Student: The target is a spore coat protein U domain-containing protein from Sphingomonas.

Target sequence: MYRIAKVALGAVLLASGTMASAQRVRITNLTDVNFGTINNLAADAINSQSVCVWANGSGSDYSITATGSGPGGSFSLMNGSWQLPYQVRWNSQPGQTNGTLLSAGTPITNQVTNAQNQTCGNGPPTTASLIVVLPSASLSSATAGSYSGTLTLIVAPE

Starting binder sequence: SPLEREVEPEELENGRKRPRVRVRQDGKEEEVKVTPPKDPNIFSFEYDGKIFVLVILKLRLKIKL

Computed backbone of the complex, before any changes:
């Protein structure tokens, strides 16, 4: 006659210490933009850079905010006191020459990346497009000379 | 917007300066420490337990006489 002894299950406290990594973003493959000498003032001048954006959040989401160096942080290139307004567009796909128009200082949110690592060395080599447009209206009304400025981007994890 | 850049040093021709980044949230302003990576155009900073990227690009063109 066998009696089944109750085996006391010792509570094994599995201390699952999960060190959550800080949410972060990375961006690579961005360079200064030199349009050179503009010969055709009647057409838009477009510079598009395909970039790698990586985000480690659960949705792989990020936001991006752009500002210029013109008056009030505007998207204007300067030649002394002369201004040349430009546009900035963002596309969450690479190889694009069009995208979402940015407003200076206003973030766009819910941008998704499919980057497989922080430098896109594995998976898609680029994930987004930074697009800078010199509108023909700006070019055709501009005083001759050299124009320059600074474009600042802040990329935030979501 | 919980994040904005208030003051940025002017782009320098020869010397690269670490940008000064201030974060304004809920009417409060805090200067954050910026750490440049190896790429001279790309910086990072930590705010509110998150790591952000700051990119500074120079734009240029010339229009003929």
């Amino acid at each position: 006659m066998y009696r089944i002894a109750k085996v006391a299950l010792g509570a094994v406290l599995l201390a699952s210490g999960t060190m959550a990594s800080a949410q972060r973003v990375r961006i690579t493959n961005l360079t200064d933009v030199n349009f050179g000498t503009i010969n055709n003032l009647a057409a838009d001048a477009i510079n598009s850079q395909s970039v790698c954006v990586w985000a480690n959040g659960s949705g792989s989401d990020y936001s991006i905010t752009a500002t210029g160096s013109g008056p009030g942080g505007s998207f204007s290139l300067m030649n002394g006191s002369w201004q040349l307004p430009y546009q900035v567009r963002w596309n969450s796909q690479p190889g694009q020459t069009n995208g979402t128009l940015l407003s200076a200082g206003t973030p766009i949110t819910n941008q998704v990346t499919n980057a497989q690592n922080q430098t896109c060395g594995n998976g898609p080599p680029t994930t987004a497009s930074l697009i800078v447009v010199l509108p023909s209206a700006s070019l055709s009304s501009a005083t001759a000379g050299s124009y320059s400025g600074t474009l600042t981007l802040i990329v935030a994890p979501e | 917007s919980p994040l904005e850049r208030e003051v940025e040093p002017e782009e320098l021709e020869n010397g690269r300066k670490r940008p000064r980044v201030r974060v304004r949230q809920d009417g409060k302003e805090e200067e954050v420490k910026v750490t440049p990576p190896k790429d001279p155009n790309i910086f990072s900073f930590e705010y509110d337990g998150k790591i952000f990227v700051l990119v500074i690009l120079k734009l240029r063109l010339k229009i003929k006489l």

All structures and binding effects here are computed, not measured.

Would the substitutions R5I and V53T hurt how this binder sticks to the target?

Tutor: No, they are predicted to have no real effect, though the binder sits differently. Binder Val53 lies against target Val25, Arg26 and Ile27 and pairs its backbone with Val155. Thr53 instead hydrogen-bonds to the backbone of target Gln23 and Val25. At binder position 5, arginine's hydrogen bond to target Thr152 gives way to isoleucine's contact with Ala156 and Pro157. The starting design remains the parent, the one we build on.

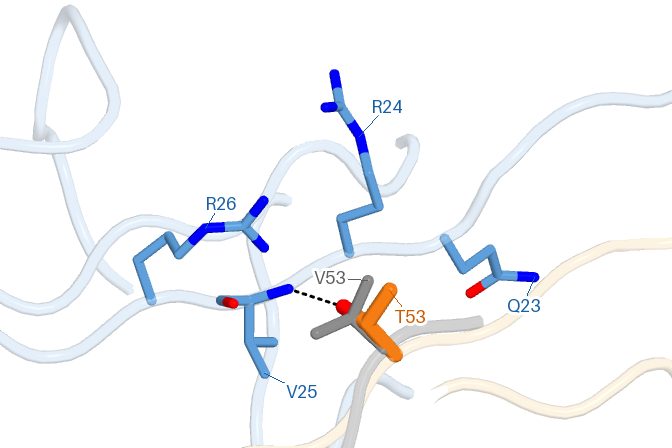
V53T near target Gln23, Arg24, Val25 and Arg26, with the old binder laid onto the new pose (old side chain gray, new orange, target residues blue). In every panel, a dashed line is a polar contact in that particular model; the text counts only contacts that most of the models share.

Student: Should I expect G49K with K58H to leave binding intact, or change it?

Tutor: Expect it to stay intact. Binder position 49 only grazes the target either way. His58 keeps the lysine's hydrogen bonds to target Asp32 and Val33, plausibly because they come from its backbone, and adds contact with target Thr150. Neither substitution is kept.

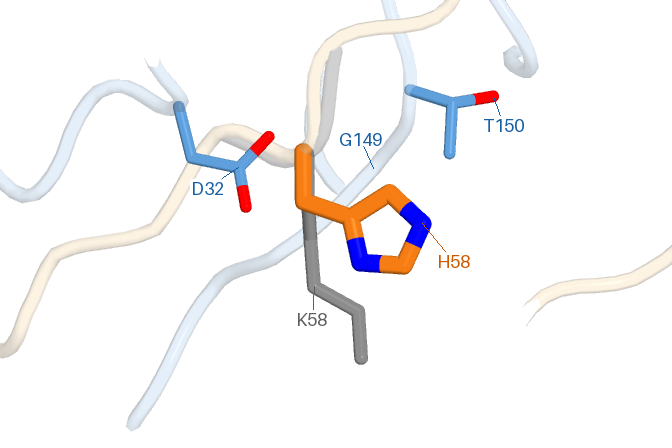
K58H beside target Asp32, Gly149 and Thr150.

Student: Is the candidate with R60S a worse binder than the parent?

Tutor: No, it is predicted to bind about the same. Binder Ser60 preserves the backbone pairing with target Val33 and Phe35 and adds a hydrogen bond to Asn34. The long arginine side chain seems dispensable, but the parent stays.

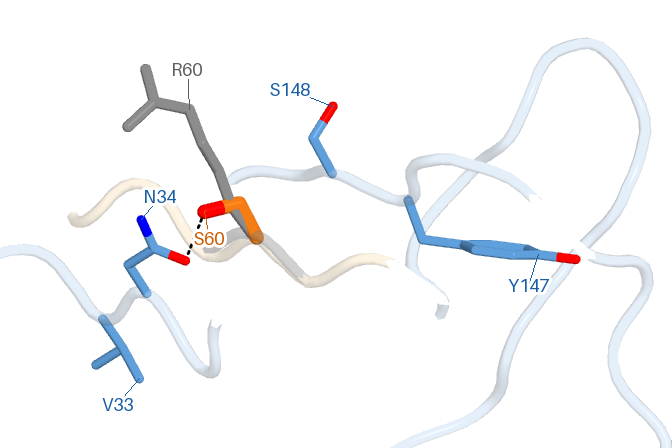
R60S among target Val33, Asn34, Tyr147 and Ser148.

Student: Would I42V with V53S hurt binding?

Tutor: Yes, the pair is predicted to hurt, and it is dropped. The binder shifts, and its residue 42 meets target Arg26 instead of Ile27. Binder Ser53 hydrogen-bonds to the backbone of target Gln23, giving up valine's packing and its pairing with target Val155. That may be the cost, although the two substitutions aren't separated.

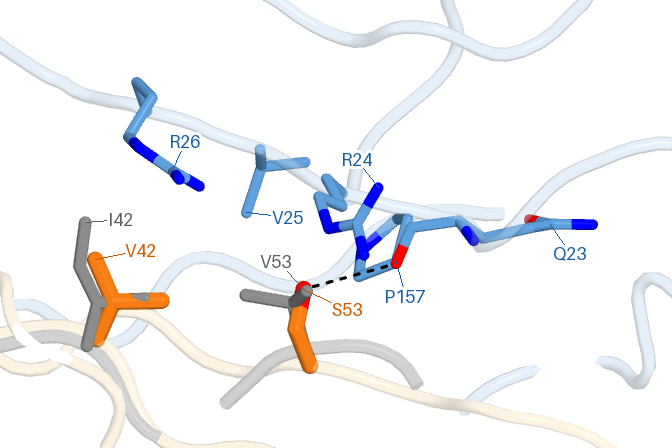
V53S and I42V near target Gln23 to Arg26 and Pro157, with the old binder overlaid on the new pose.

Student: Should L3R with L54M change binding or leave it intact?

Tutor: Leave it intact, by the prediction. Binder Leu3 has no steady contact, and arginine there only brushes the target. Binder Met54 rests against target Thr152 and Ile154, which leucine hardly reaches. Other contacts form around Ile154, but binder Asn41 loses its hydrogen bond to target Asp32, so gains and losses may cancel. The parent is unchanged.

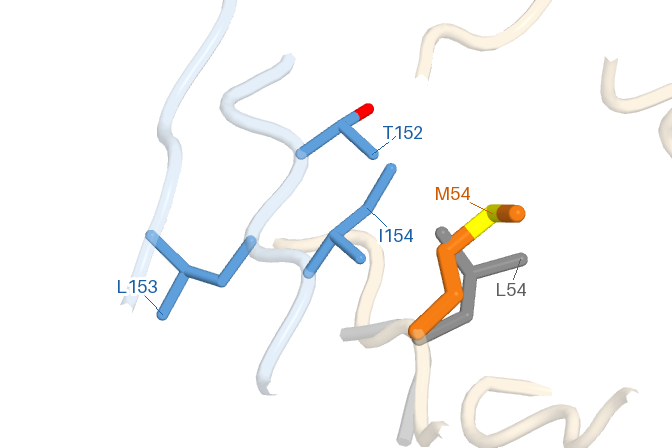
L54M beside target Thr152, Leu153 and Ile154.

Student: Is the binder worse than the parent after V53T and K64R?

Tutor: Yes, its predicted binding is worse, so neither is kept. The pose changes, and binder Thr53 again pairs with target Gln23 in place of Val155. Binder Arg64 trades lysine's contact with target Thr37 for hydrogen bonds to Gly36, Ile38 and Ser146. New hydrogen bonds apparently need not make up for a displaced strand.

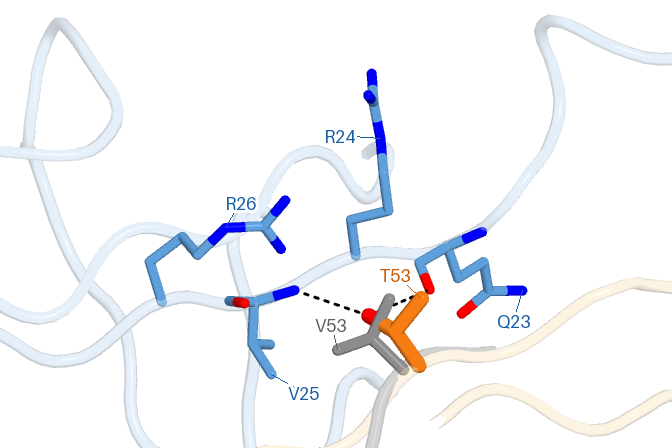
V53T near target Gln23, Arg24, Val25 and Arg26, with the old binder superimposed on the new pose.

Student: Would L54D with L59Q hurt the binder's hold?

Tutor: Yes, it's predicted to hurt badly. Binder Leu59 nestles among target Val33, Leu77, Tyr86 and Leu151, a hydrophobic group. In the altered pose, Gln59 lies by target Leu30 and hydrogen-bonds to the backbone of Thr31, while binder Asp54 meets target Ala156. A polar amide probably suits the leucine's pocket poorly, though the aspartate may share the blame. Both are discarded.

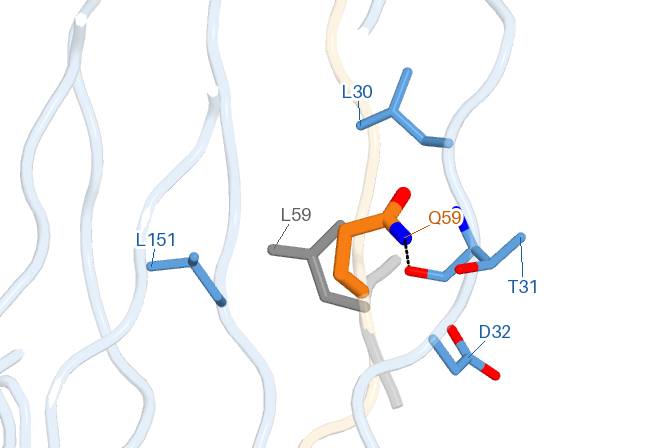
L59Q near target Leu30, Thr31, Asp32 and Leu151, with the old binder laid onto the new pose.

Student: Should I expect R60F with L61V to change binding?

Tutor: No, expect it to stay about level. Binder Phe60 keeps its backbone bonds and leans on target Asn34 and Ser148. Binder Val61 loses leucine's contacts with target Leu77 and Leu84 but retains Ile38 and Leu134 and gains Phe35. A smaller hydrophobic residue seems tolerated, at least in this combination. We stay with the parent.

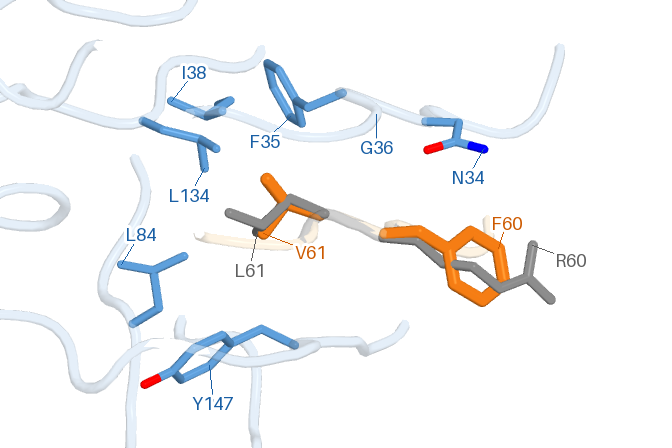
L61V and R60F among target Asn34, Phe35, Ile38, Leu84, Leu134 and Tyr147.

Student: Is the candidate with R5I alone worse than the parent?

Tutor: No, it is predicted to bind better, and it becomes the parent. Binder Arg5 hydrogen-bonds to target Thr152, whereas Ile5 sits against target Ile154. Covering that hydrophobic side chain is probably worth more than a polar bond from a flexible arginine. Since R5I brings no gain alongside V53T, the threonine appears to cancel its benefit.

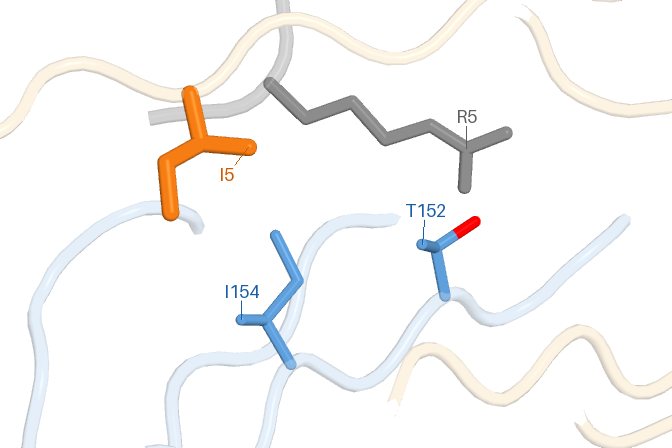
R5I beside target Thr152 and Ile154.

Student: Would P37E with V53A hurt this new parent's binding?

Tutor: No, it's predicted to help, actually, and both carry forward. Binder Pro37 has no steady partner, but Glu37 forms salt bridges with target Arg24 and Arg26. Binder Ala53 gives up valine's packing against target Val25 to Ile27, yet stays paired with Val155 and now rests against it. The matched charges are an attractive explanation, but neither substitution is tested alone.

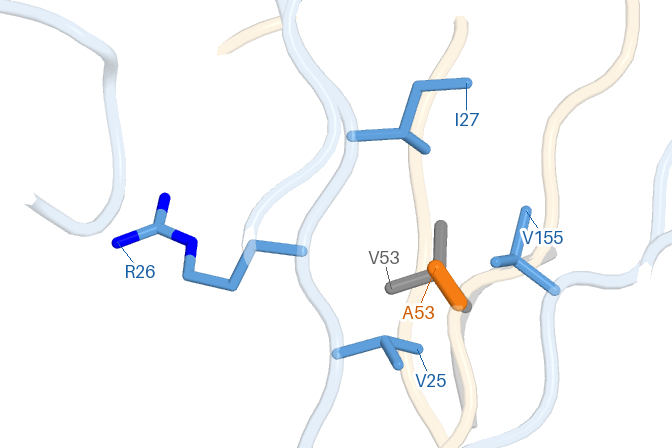
V53A among target Val25, Arg26, Ile27 and Val155.

Student: Should N41R leave binding intact, or change it?

Tutor: The prediction leaves it intact. Binder Asn41 hydrogen-bonds to target Asp32, while Arg41 bonds to the backbone of target Leu30 and touches Thr31. That looks like an even exchange, and the asparagine stays.

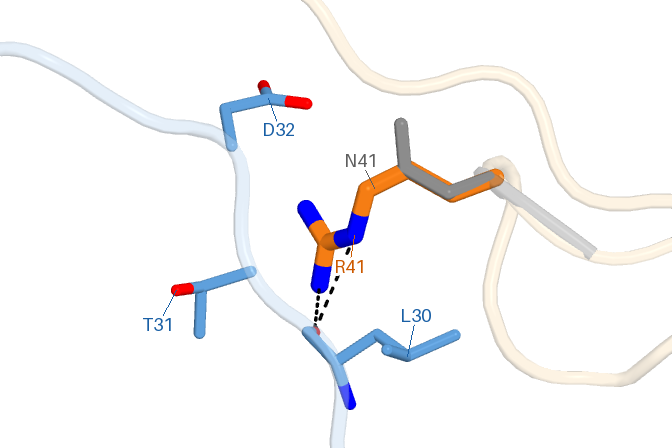
N41R beside target Leu30, Thr31 and Asp32.

Student: Is the binder worse after K17F and K64L?

Tutor: No, its modelled binding is better, making this candidate the parent. Binder Lys17 makes no lasting contact, whereas Phe17 reaches target Thr150. Binder Leu64 lies against target Thr37, as the lysine does. Both replace a charged loop residue with a nonpolar one that could cover a threonine's methyl group, but their separate contributions are unknown.

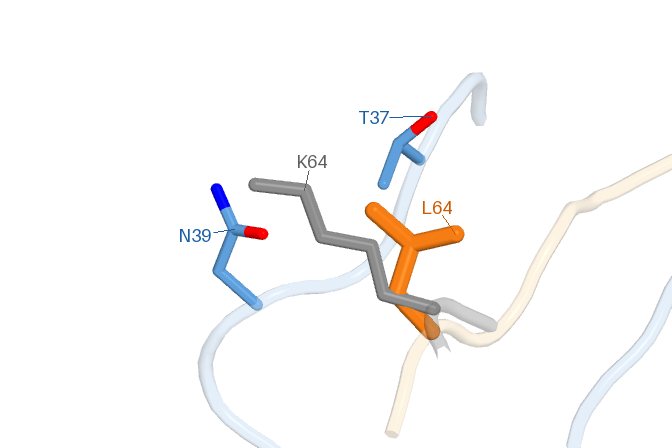
K64L beside target Thr37 and Asn39.

Student: Would A53D with L61I hurt how it sticks?

Tutor: No, no real effect is predicted. Binder Asp53 keeps alanine's backbone pairing with target Val155 and adds salt bridges to Arg24 and Arg26. Binder Ile61, like valine earlier, loses target Leu77 and Leu84 while gaining Phe35. A gain at one site might offset a loss at the other, or both may be neutral. Neither is adopted.

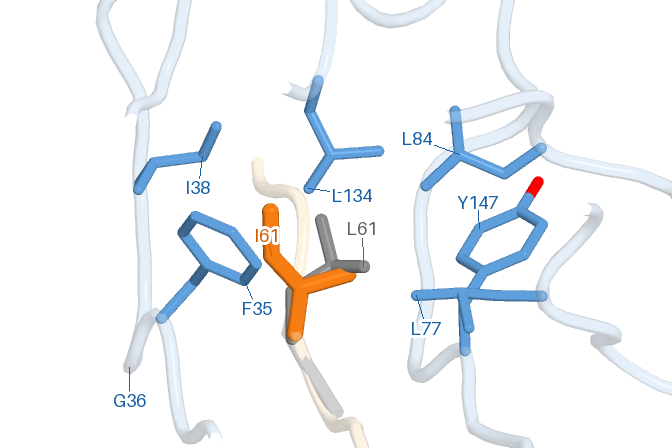
L61I among target Phe35, Ile38, Leu77, Leu84, Leu134 and Tyr147.

Student: Should I expect L64T to preserve binding or alter it?

Tutor: Expect it to preserve binding. Binder Thr64 still touches target Thr37 and adds a backbone hydrogen bond with Ile38, while binder Leu61 loses contact with target Leu77. Position 64 doesn't seem to require leucine, though the parent retains it.

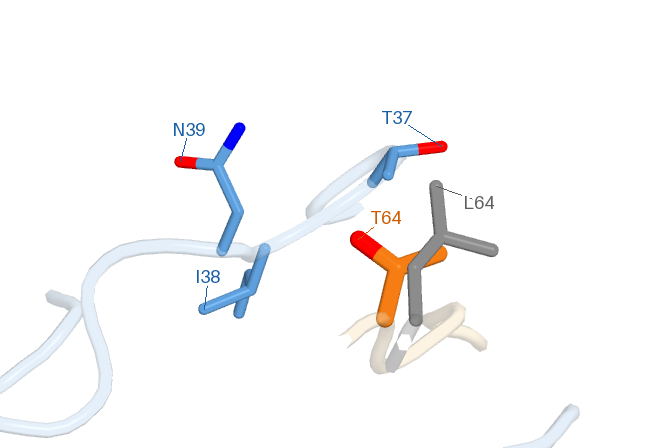
L64T beside target Thr37, Ile38 and Asn39.

Student: Does A53K make a worse binder than the parent?

Tutor: Yes, it is predicted to bind worse, so alanine stays. The binder repositions, and its Lys53 pairs with target Gln23 instead of Val155, lying against Ala22 and Arg24. A long, positive side chain may be hard to fit near target Arg24 and Arg26, where the short, negative aspartate is accommodated.

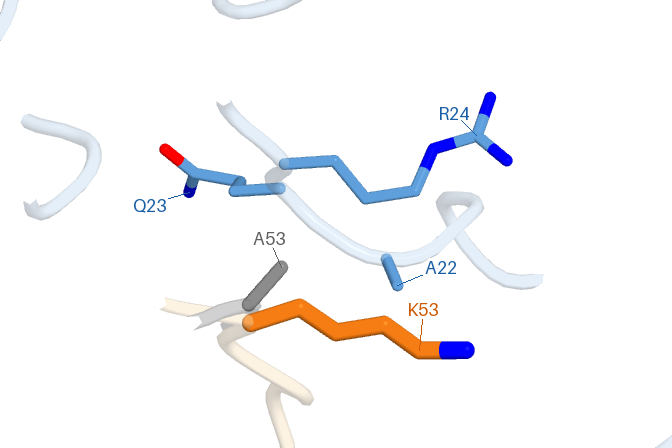
A53K near target Ala22, Gln23 and Arg24, with the old binder overlaid on the new pose.

Student: Would R60S hurt binding in the current parent?

Tutor: No, again the prediction shows no real effect, and it isn't kept. Here binder Arg60 rests against target Asn34 and Ser148. Serine exchanges that packing for a hydrogen bond to Asn34, and the backbone bonds to target Val33 and Phe35 persist, which probably matters more.

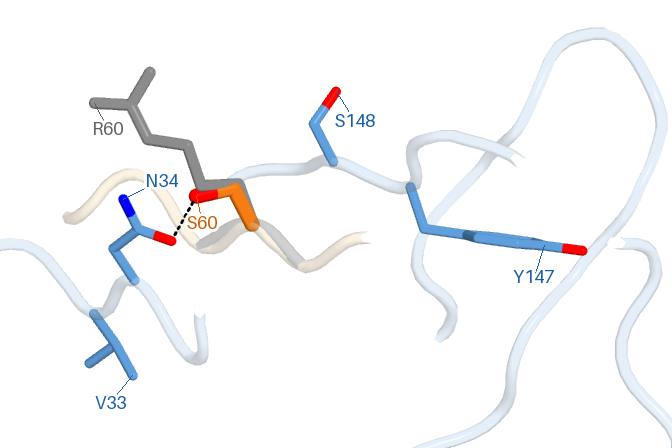
R60S among target Val33, Asn34, Tyr147 and Ser148.

Student: Which design comes out best overall?

Tutor: The one carrying R5I, K17F, P37E, V53A and K64L. It is predicted to bind far better than the start, and its interface is modelled with confidence.

Its sequence: SPLEIEVEPEELENGRFRPRVRVRQDGKEEEVKVTPEKDPNIFSFEYDGKIFALVILKLRLKILL

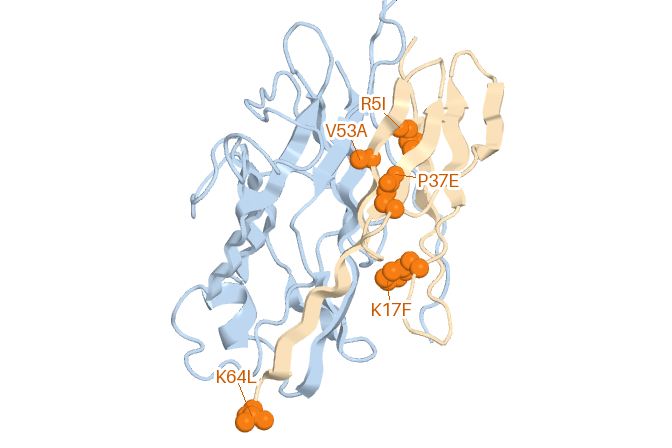
The whole final complex, with the target pale blue, the binder pale orange and the side chains that differ from the start as orange spheres.

Student: So what does this target want from a binder?

Tutor: The predictions favor a long strand, binder residues 50 to 63, that pairs its backbone with two target stretches, Gln23 to Ile38 and Gly145 to Val155. Its alternating hydrophobic residues, Val55, Leu57, Leu59, Leu61 and Ile63, meet the target's nonpolar side chains and appear to carry the interface. Leucine is the safe choice at 59, while 61 also accepts valine or isoleucine in the pairs tried. The intervening binder positions 54, 58 and 60 look more permissive.

Around that strand, they favor isoleucine at binder position 5, against target Ile154. They also favor two pairs in the binder: Glu37, facing target Arg24 and Arg26, together with a small Ala53; and Phe17, over target Thr150, together with Leu64, for which threonine serves about as well.

They argue against serine, threonine or lysine at binder position 53, each of which comes with a changed pose and lost pairing to target Val155. Polarity alone can't be the reason, since aspartate keeps that pairing. Above all, they disfavor combining an acidic residue at binder position 54 with a polar one in place of Leu59.